Side-chain replacements in a minibinder against an LTD domain-containing protein

A leucine on one strand of the target, ringed by aromatic and aliphatic side chains from the binder, is the landmark of this site. The target is an LTD domain-containing protein from Myxococcota, possibly a single domain of it, and the binder is a 94-residue minibinder.

Target sequence: MAIRIIEIHPADEPEALNQEWFVLENQGEKPFSTRNCTLSVGRKGQRKSAHLGTIDPGFVISPGEKVRVLTGHPSRKAHGKPPEDEVKQYSLFLNSSVLRGAGSVLTLALRSLPVAKAAYDPDAESGVRPPRK

Starting binder: EVKLSSKDASKTKVEADGNEYEITVNKKDEVVGIRLLDDDGDPYYQDEEFYKDKNGKHYMRVNDQVDEVRYRDVDDDYIDVTIAGVTFRVPYNQ

Backbone model:
Amino acid sequence: MAIRIIEIHPADEPEALNQEWFVLENQGEKPFSTRNCTLSVGRKGQRKSAHLGTIDPGFVISPGEKVRVLTGHPSRKAHGKPPEDEVKQYSLFLNSSVLRGAGSVLTLALRSLPVAKAAYDPDAESGVRPPRK
Amino acid sequence: EVKLSSKDASKTKVEADGNEYEITVNKKDEVVGIRLLDDDGDPYYQDEEFYKDKNGKHYMRVNDQVDEVRYRDVDDDYIDVTIAGVTFRVPYNQ
């Protein structure tokens, strides 16, 4: 499986949790299920990370598919409007922001096994530095 | 359950599913560490624990998530380690 965090977008305001999101892309050849995957946030070079939650019941990401994962509750007006485009979306239903500026590191783990990580880079257009060649 | 020792363990870099990992193997050829590498080739730190139950089954725990660590001999130089459906081809501890 080759799941990648290809975009990281912080919200403009702390409470606008439907404007805080990241994008997963399945760059592999097989479907990937997010069921029982966990999310955590930390900082590069540090042992500690904060567990954000377990994805349940989850969703399947087909080969080549992108899914936007939103922090907030989709129907909660205080969390702002989610993006209105064709990208499939999944909401975490969290009550607080998960990103704390440059160098925040998101981890997607298949239970205990990390399978995707990305550091937020505010200087990158997508919020994620492109991979090296 | 018994926590596995990381004393005198060796570290190696292993690719699986398009990711690079630093895998730590003790003198008994048991996995006692597995960490995803960042873009600079450095491991992200995490609080992983590896242990063995009374029946000899191996497990990894991170953030209250638990997975069985399964081993399958490949040849004289490598053993396959499967965690959460992902298989790592790991050289034996040198």

All structures here, and every rise or fall in binding, come from computation and have not been checked by experiment.

That leucine, target Leu113, meets binder Tyr21, Val86 and Phe88. On one side, binder Ala84 touches target Leu110, while binder Met60, Val62, Gln65 and Asp67 surround the target's Arg111–Ser112 turn. On the other, binder Leu36 lies across target Pro114, Ala116 and Lys117, and binder Asn19 hydrogen-bonds to target Arg4 and the Val115 backbone. A binder loop sets Tyr44 against target Lys117 and Tyr45 against target Gly45, Gln46 and Arg47. Each variant is made from, and compared with, the best design so far, called the parent.

1. Q46D gives higher predicted affinity. The binder's glutamine only brushes target Arg47 and Pro114, whereas the aspartate hydrogen-bonds to Arg47 through its backbone. Binder Asp40 also gains a salt bridge to target Arg132. An acid plausibly suits this basic surface, although the new side chain forms no salt bridge itself at this stage. This variant becomes the parent.

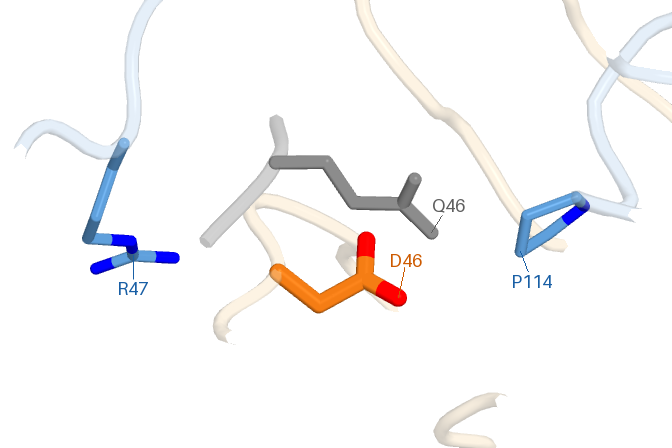
Q46D beside target Arg47 and Pro114, with the old side chain gray, the new one orange and target residues blue. Throughout, dashed lines are the polar contacts of just the one model drawn; the text counts only contacts that most of the models share.

2. V62L is predicted to be severely damaging. In the parent, the valine on binder strand 5 rests against target Ser112; with leucine, no reliable model of the complex emerges. The turn may leave no room for a longer side chain, and valine's branching also suits a strand better.

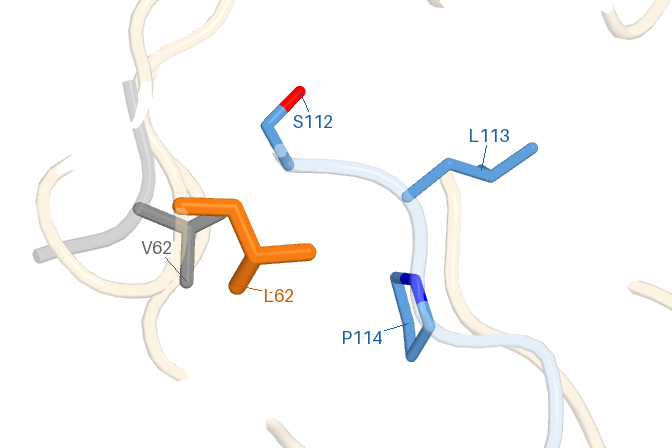
V62L laid onto the parent's pose, with target Ser112, Leu113 and Pro114.

3. Y21F with Q65D scores far below the parent. Binder Tyr21 normally touches target Leu113 and hydrogen-bonds to the Pro114 backbone, while binder Gln65 lies against target Thr38, Arg111 and Ser112. Phenylalanine lacks the hydroxyl, and aspartate is shorter than glutamine and charged. The variant cannot be placed with confidence, and either replacement, or both, could be responsible.

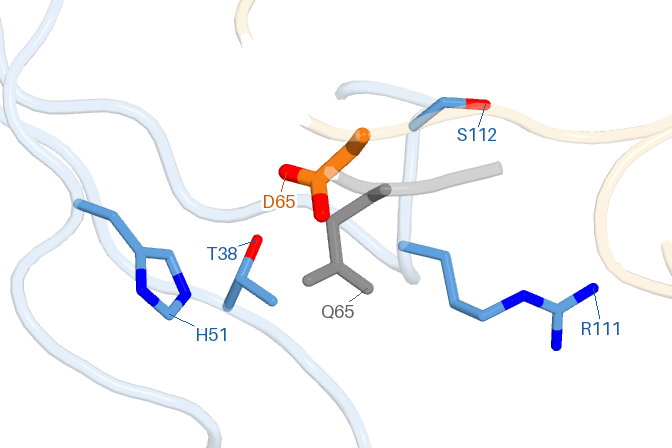
Q65D with target Thr38, His51, Arg111 and Ser112.

4. Y45P is computed to be favorable. In the current parent the binder's tyrosine touches only target Arg47, whereas proline fits along target Gly45, Gln46 and Arg47. Its ring may hold the binder loop in a matching shape. The backbone of binder Gly18 gains a hydrogen bond to target Arg4, and binder Tyr44 loses one to the target Lys117 backbone. Pro45 is carried forward.

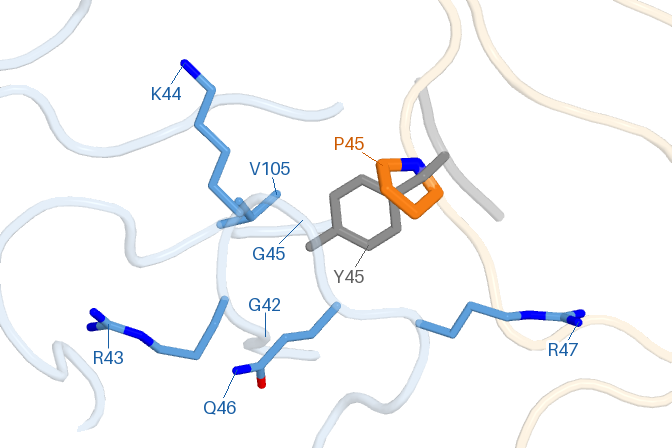
Y45P beside the target stretch from Gly42 to Arg47, and Val105.

5. With E48F, predicted affinity is lower. The binder's loop glutamate only grazes target Arg47, and phenylalanine settles against target Pro114. Some contacts appear elsewhere, but binder Asp46 loses the salt bridge it now makes to target Lys117 in the parent, and binder Gly18 loses its bond to target Arg4. The added nonpolar contact apparently does not repay these changes.

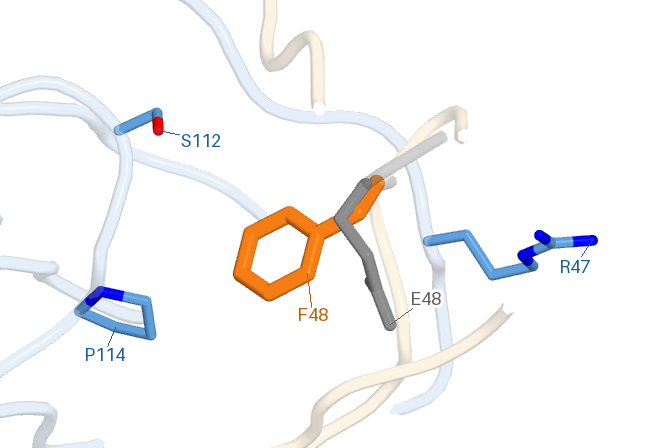
E48F with target Arg47, Ser112 and Pro114.

6. A84Y is computed to be strongly unfavorable. The alanine, in a binder loop, sets its methyl group against target Leu110, and the tyrosine variant has no dependable docked arrangement. Crowding is the likely cause, since a spot that fits a methyl need not admit a ring.

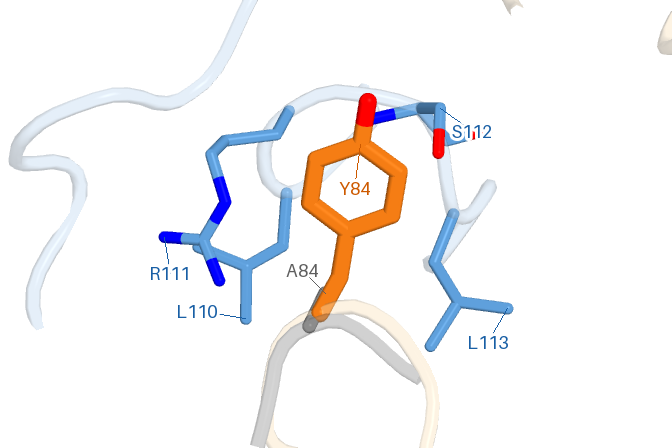
A84Y superimposed on the parent's pose, with target Leu110 through Leu113.

7. D46W lowers predicted affinity sharply. Binder Asp46 links two parts of the target, bonding to Arg47 through its backbone and pairing with Lys117 through its carboxylate. With tryptophan, the binder's placement becomes uncertain. Lost charge and added bulk could each contribute.

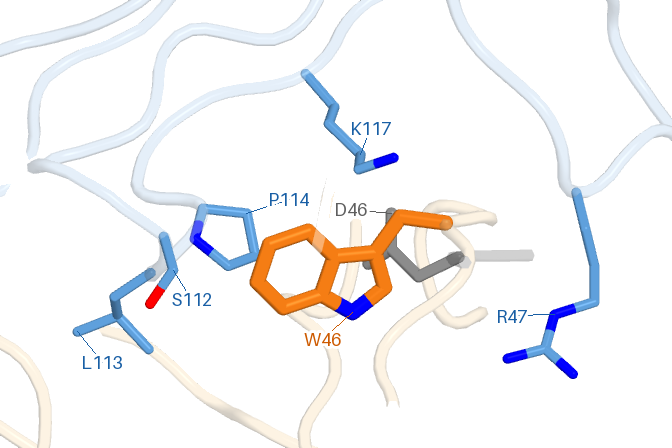
D46W laid onto the parent's pose, with target Arg47, Pro114 and Lys117 among the residues drawn.

8. E48L scores far below the parent. Like the glutamate, the binder's leucine makes only glancing contact with target Arg47, now also with Ser112 and Pro114. Binder Gly18 loses its bond to target Arg4, and binder Tyr44 leaves target Val105. These shifts hardly explain so large a drop. Since both nonpolar replacements here fare worse, the acid may help through longer-range attraction or by staying solvated.

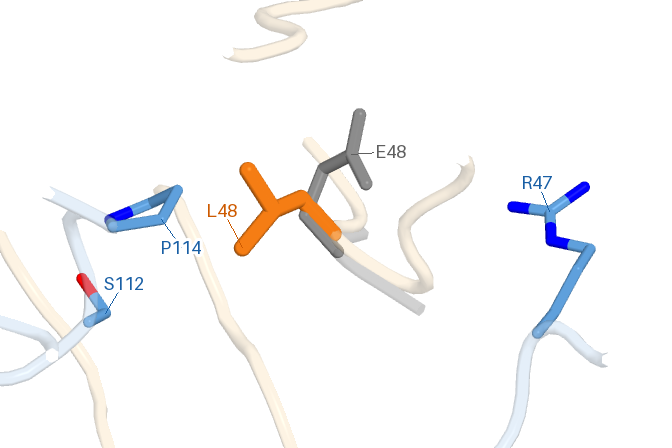
E48L with target Arg47, Ser112 and Pro114.

9. D40Y is predicted to be tolerated, with no clear gain. The binder's loop aspartate scarcely reaches target Arg132, whereas tyrosine lies against Arg129 and Arg132 and hydrogen-bonds to the Pro130 backbone. Binder Pro45 meanwhile loses contact with target Arg47. Contacts with the target's possibly mobile tail may be worth little, and the parent is kept.

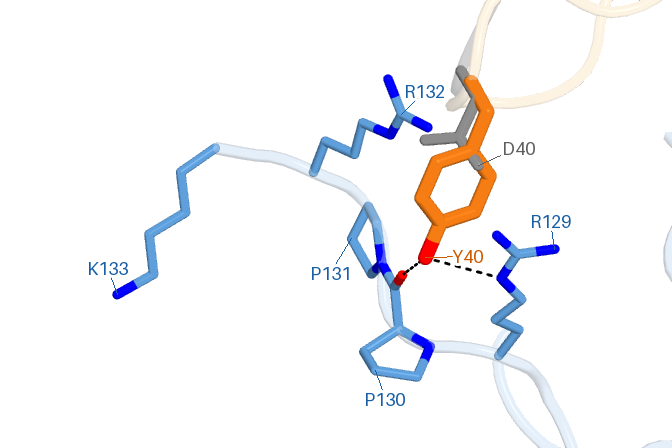
D40Y beside target Arg129 through Lys133.

10. D39R together with D67S is predicted to be highly damaging. On binder strand 6, serine keeps Asp67's hydrogen bonds to the side chain and backbone of target Ser112, but gives up the packing and salt bridge with target Arg111. At binder position 39, arginine retains the contact with target Pro131 while bringing a positive charge close to target Arg4. Both changes look electrostatically costly, and this variant cannot separate them.

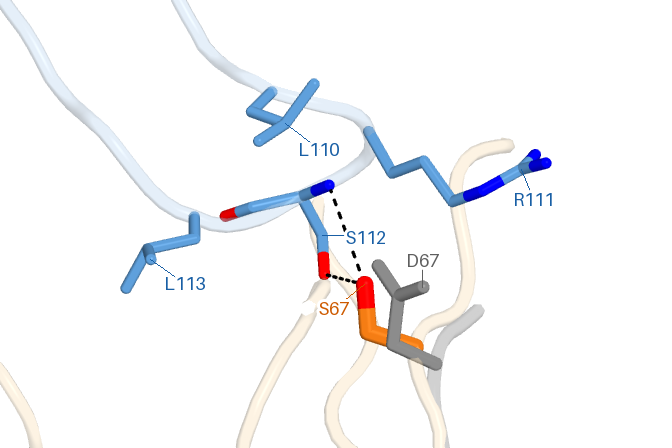
D67S with target Leu110, Arg111, Ser112 and Leu113.

11. D67Q alone gives much lower predicted affinity. The binder's glutamine still leans on target Arg111, but the salt bridge and the aspartate's hydrogen bonds to target Ser112 are gone. New bonds elsewhere, including one from binder Gln65 to that serine, do not compensate. The turn seems to favor a short acid that engages arginine and serine at once.

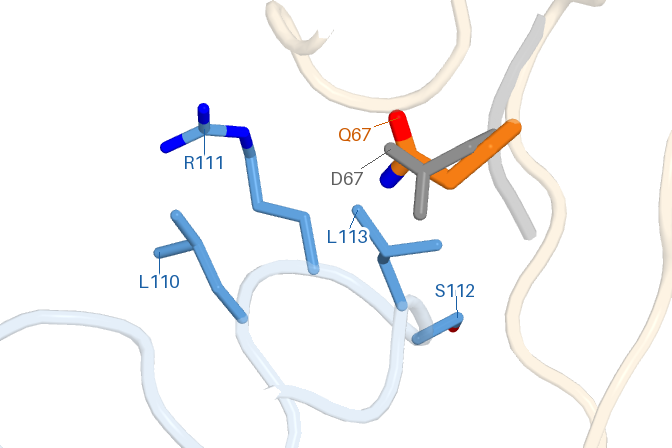
D67Q beside target Leu110 through Leu113.

12. L36A is computed to be very unfavorable. The leucine on binder strand 3 spans target Pro114, Ala116 and Lys117, and trimming it leaves no trustworthy complex. Alanine presumably cannot cover this patch, leaving a gap in the middle of the interface.

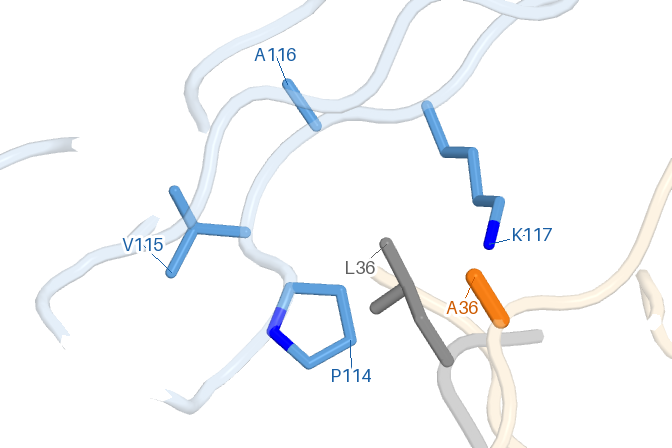
L36A with target Pro114, Val115, Ala116 and Lys117.

13. D47E scores below the parent. The binder's aspartate sits at the fringe of target Arg47, Lys48 and Ser49; glutamate reaches the first two and hydrogen-bonds to the Ser49 backbone. However, binder Asp46 loses its backbone bond to target Arg47, and binder Met60 comes off target Leu113. The longer reach may come at the price of displacing better contacts.

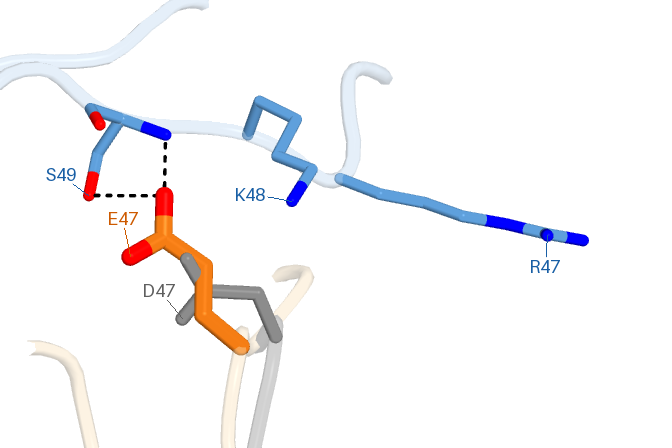
D47E with target Arg47, Lys48 and Ser49.

14. D17Y is predicted to be damaging. The aspartate, in a binder loop, touches target Met1 and shares a backbone hydrogen bond with it. Tyrosine instead meets target Phe32, Leu110 and Val115. That looks like a good chemical match, but binder Tyr44 and Pro45 lose contact with target Val105 and Arg47, respectively, and the losses may outweigh it.

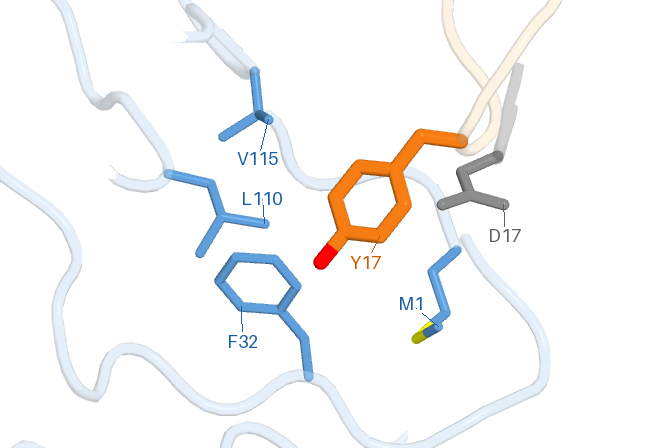
D17Y with target Met1, Phe32, Leu110 and Val115.

15. D39Q leaves predicted affinity about the same. The binder's glutamine rests on target Pro131 just as aspartate does, and the gains and losses elsewhere appear to cancel. A negative charge thus seems dispensable at this loop position, though that does not tell us the cost of a positive one. The replacement is not carried forward.

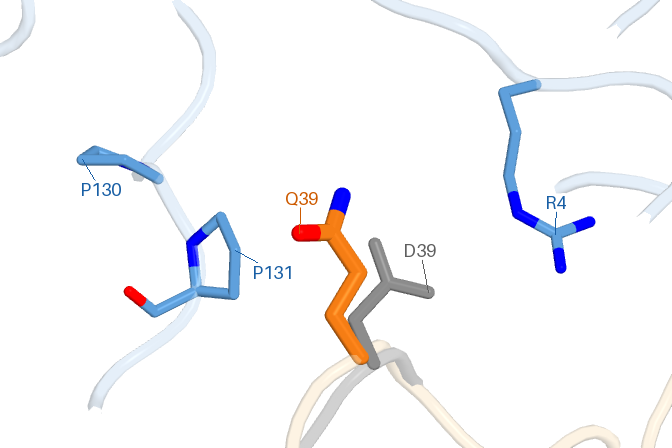
D39Q with target Arg4, Pro130 and Pro131.

16. D40Y combined with V86M has far lower predicted affinity. The tyrosine again lies along the target's tail, and methionine on binder strand 9 touches target Leu113 as valine does. Binder Leu36 loses contact with target Lys117, and binder Pro45 with target Arg47. Because D40Y alone is neutral, V86M is the likelier cause, perhaps because its longer chain disturbs the fit around the target leucine.

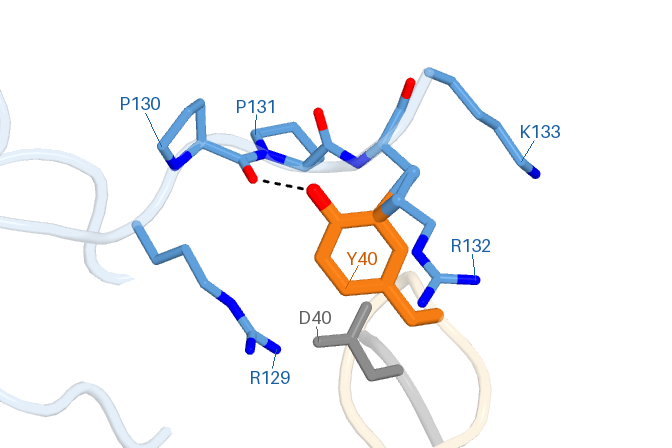
D40Y with target Arg129, Pro130, Pro131, Arg132 and Lys133.

17. Y44W is predicted to be advantageous. The binder's tyrosine covers target Val105 and Lys117; tryptophan keeps both and extends over Ala118 and Ala119. Those small side chains probably offer a flat surface for the broader ring. The gain comes even though binder Asp46 loses its salt bridge to target Lys117, and this variant becomes the parent.

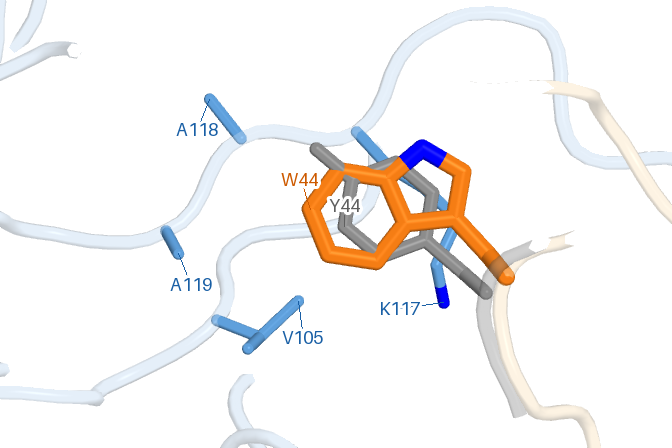
Y44W with target Val105, Lys117, Ala118 and Ala119.

18. D29N with D46E scores above the parent. Binder Asp46 by now only skims target Arg47 and Pro114, and glutamate restores both the backbone bond to Arg47 and the salt bridge to target Lys117. Binder Asp47 adds a bond between its backbone and that of target Arg47. Position 29, on binder strand 3, has no lasting target contact before or after. Glutamate's extra reach is therefore the more plausible explanation, though neither replacement is tested alone. Both are kept.

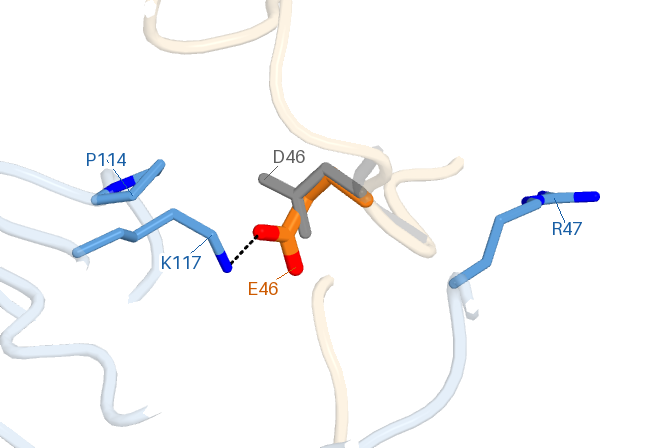
D46E with target Arg47, Pro114 and Lys117.

The best design overall is variant 18, which differs from the start by D29N, Y44W, Y45P and Q46E. Its predicted affinity is much higher than the starting binder's, and its interface is modelled with confidence.

Final binder: EVKLSSKDASKTKVEADGNEYEITVNKKNEVVGIRLLDDDGDPWPEDEEFYKDKNGKHYMRVNDQVDEVRYRDVDDDYIDVTIAGVTFRVPYNQ

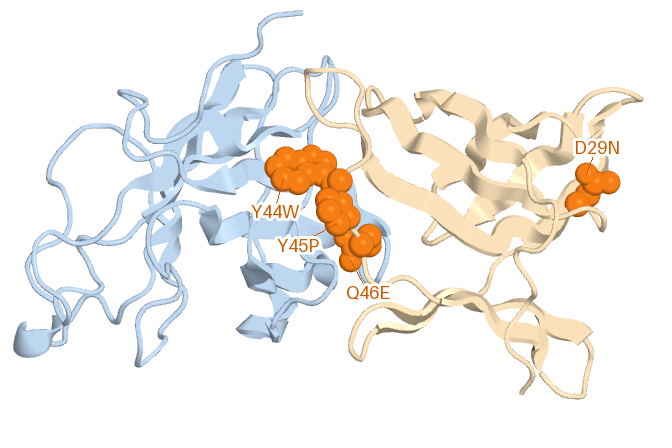
The final complex, with the target pale blue, the binder pale orange and side chains that differ from the start as orange spheres.

The predictions favor a close fit along the target from Leu110 to Lys117. On the binder, that means a small Ala84 against target Leu110, a compact Val62 against Ser112, a full-sized Leu36 over Pro114 to Lys117, and Asp67 engaging both Arg111 and Ser112. Binder Tyr21, Val86 and Phe88 enclose target Leu113, with binder Gln65 at the adjoining turn. These seem best retained, although Phe88 is never varied and the others change only in paired replacements.

The predicted gains center on one binder loop. It does best with a broad aromatic at 44 over target Val105 and Lys117 to Ala119, proline at 45 against the target's Gly45 to Arg47 loop, and an acid at 46 long enough to reach target Lys117. Binder Asp47 and Glu48 outscore the alternatives tried, while binder positions 39 and 40 accept glutamine and tyrosine, respectively, without benefit. The models argue against enlarging the snug small residues, trimming binder Leu36, removing the acid at 67, or putting nonpolar bulk at 46 or 48. Extra contact at the rim is not in itself enough to raise predicted affinity.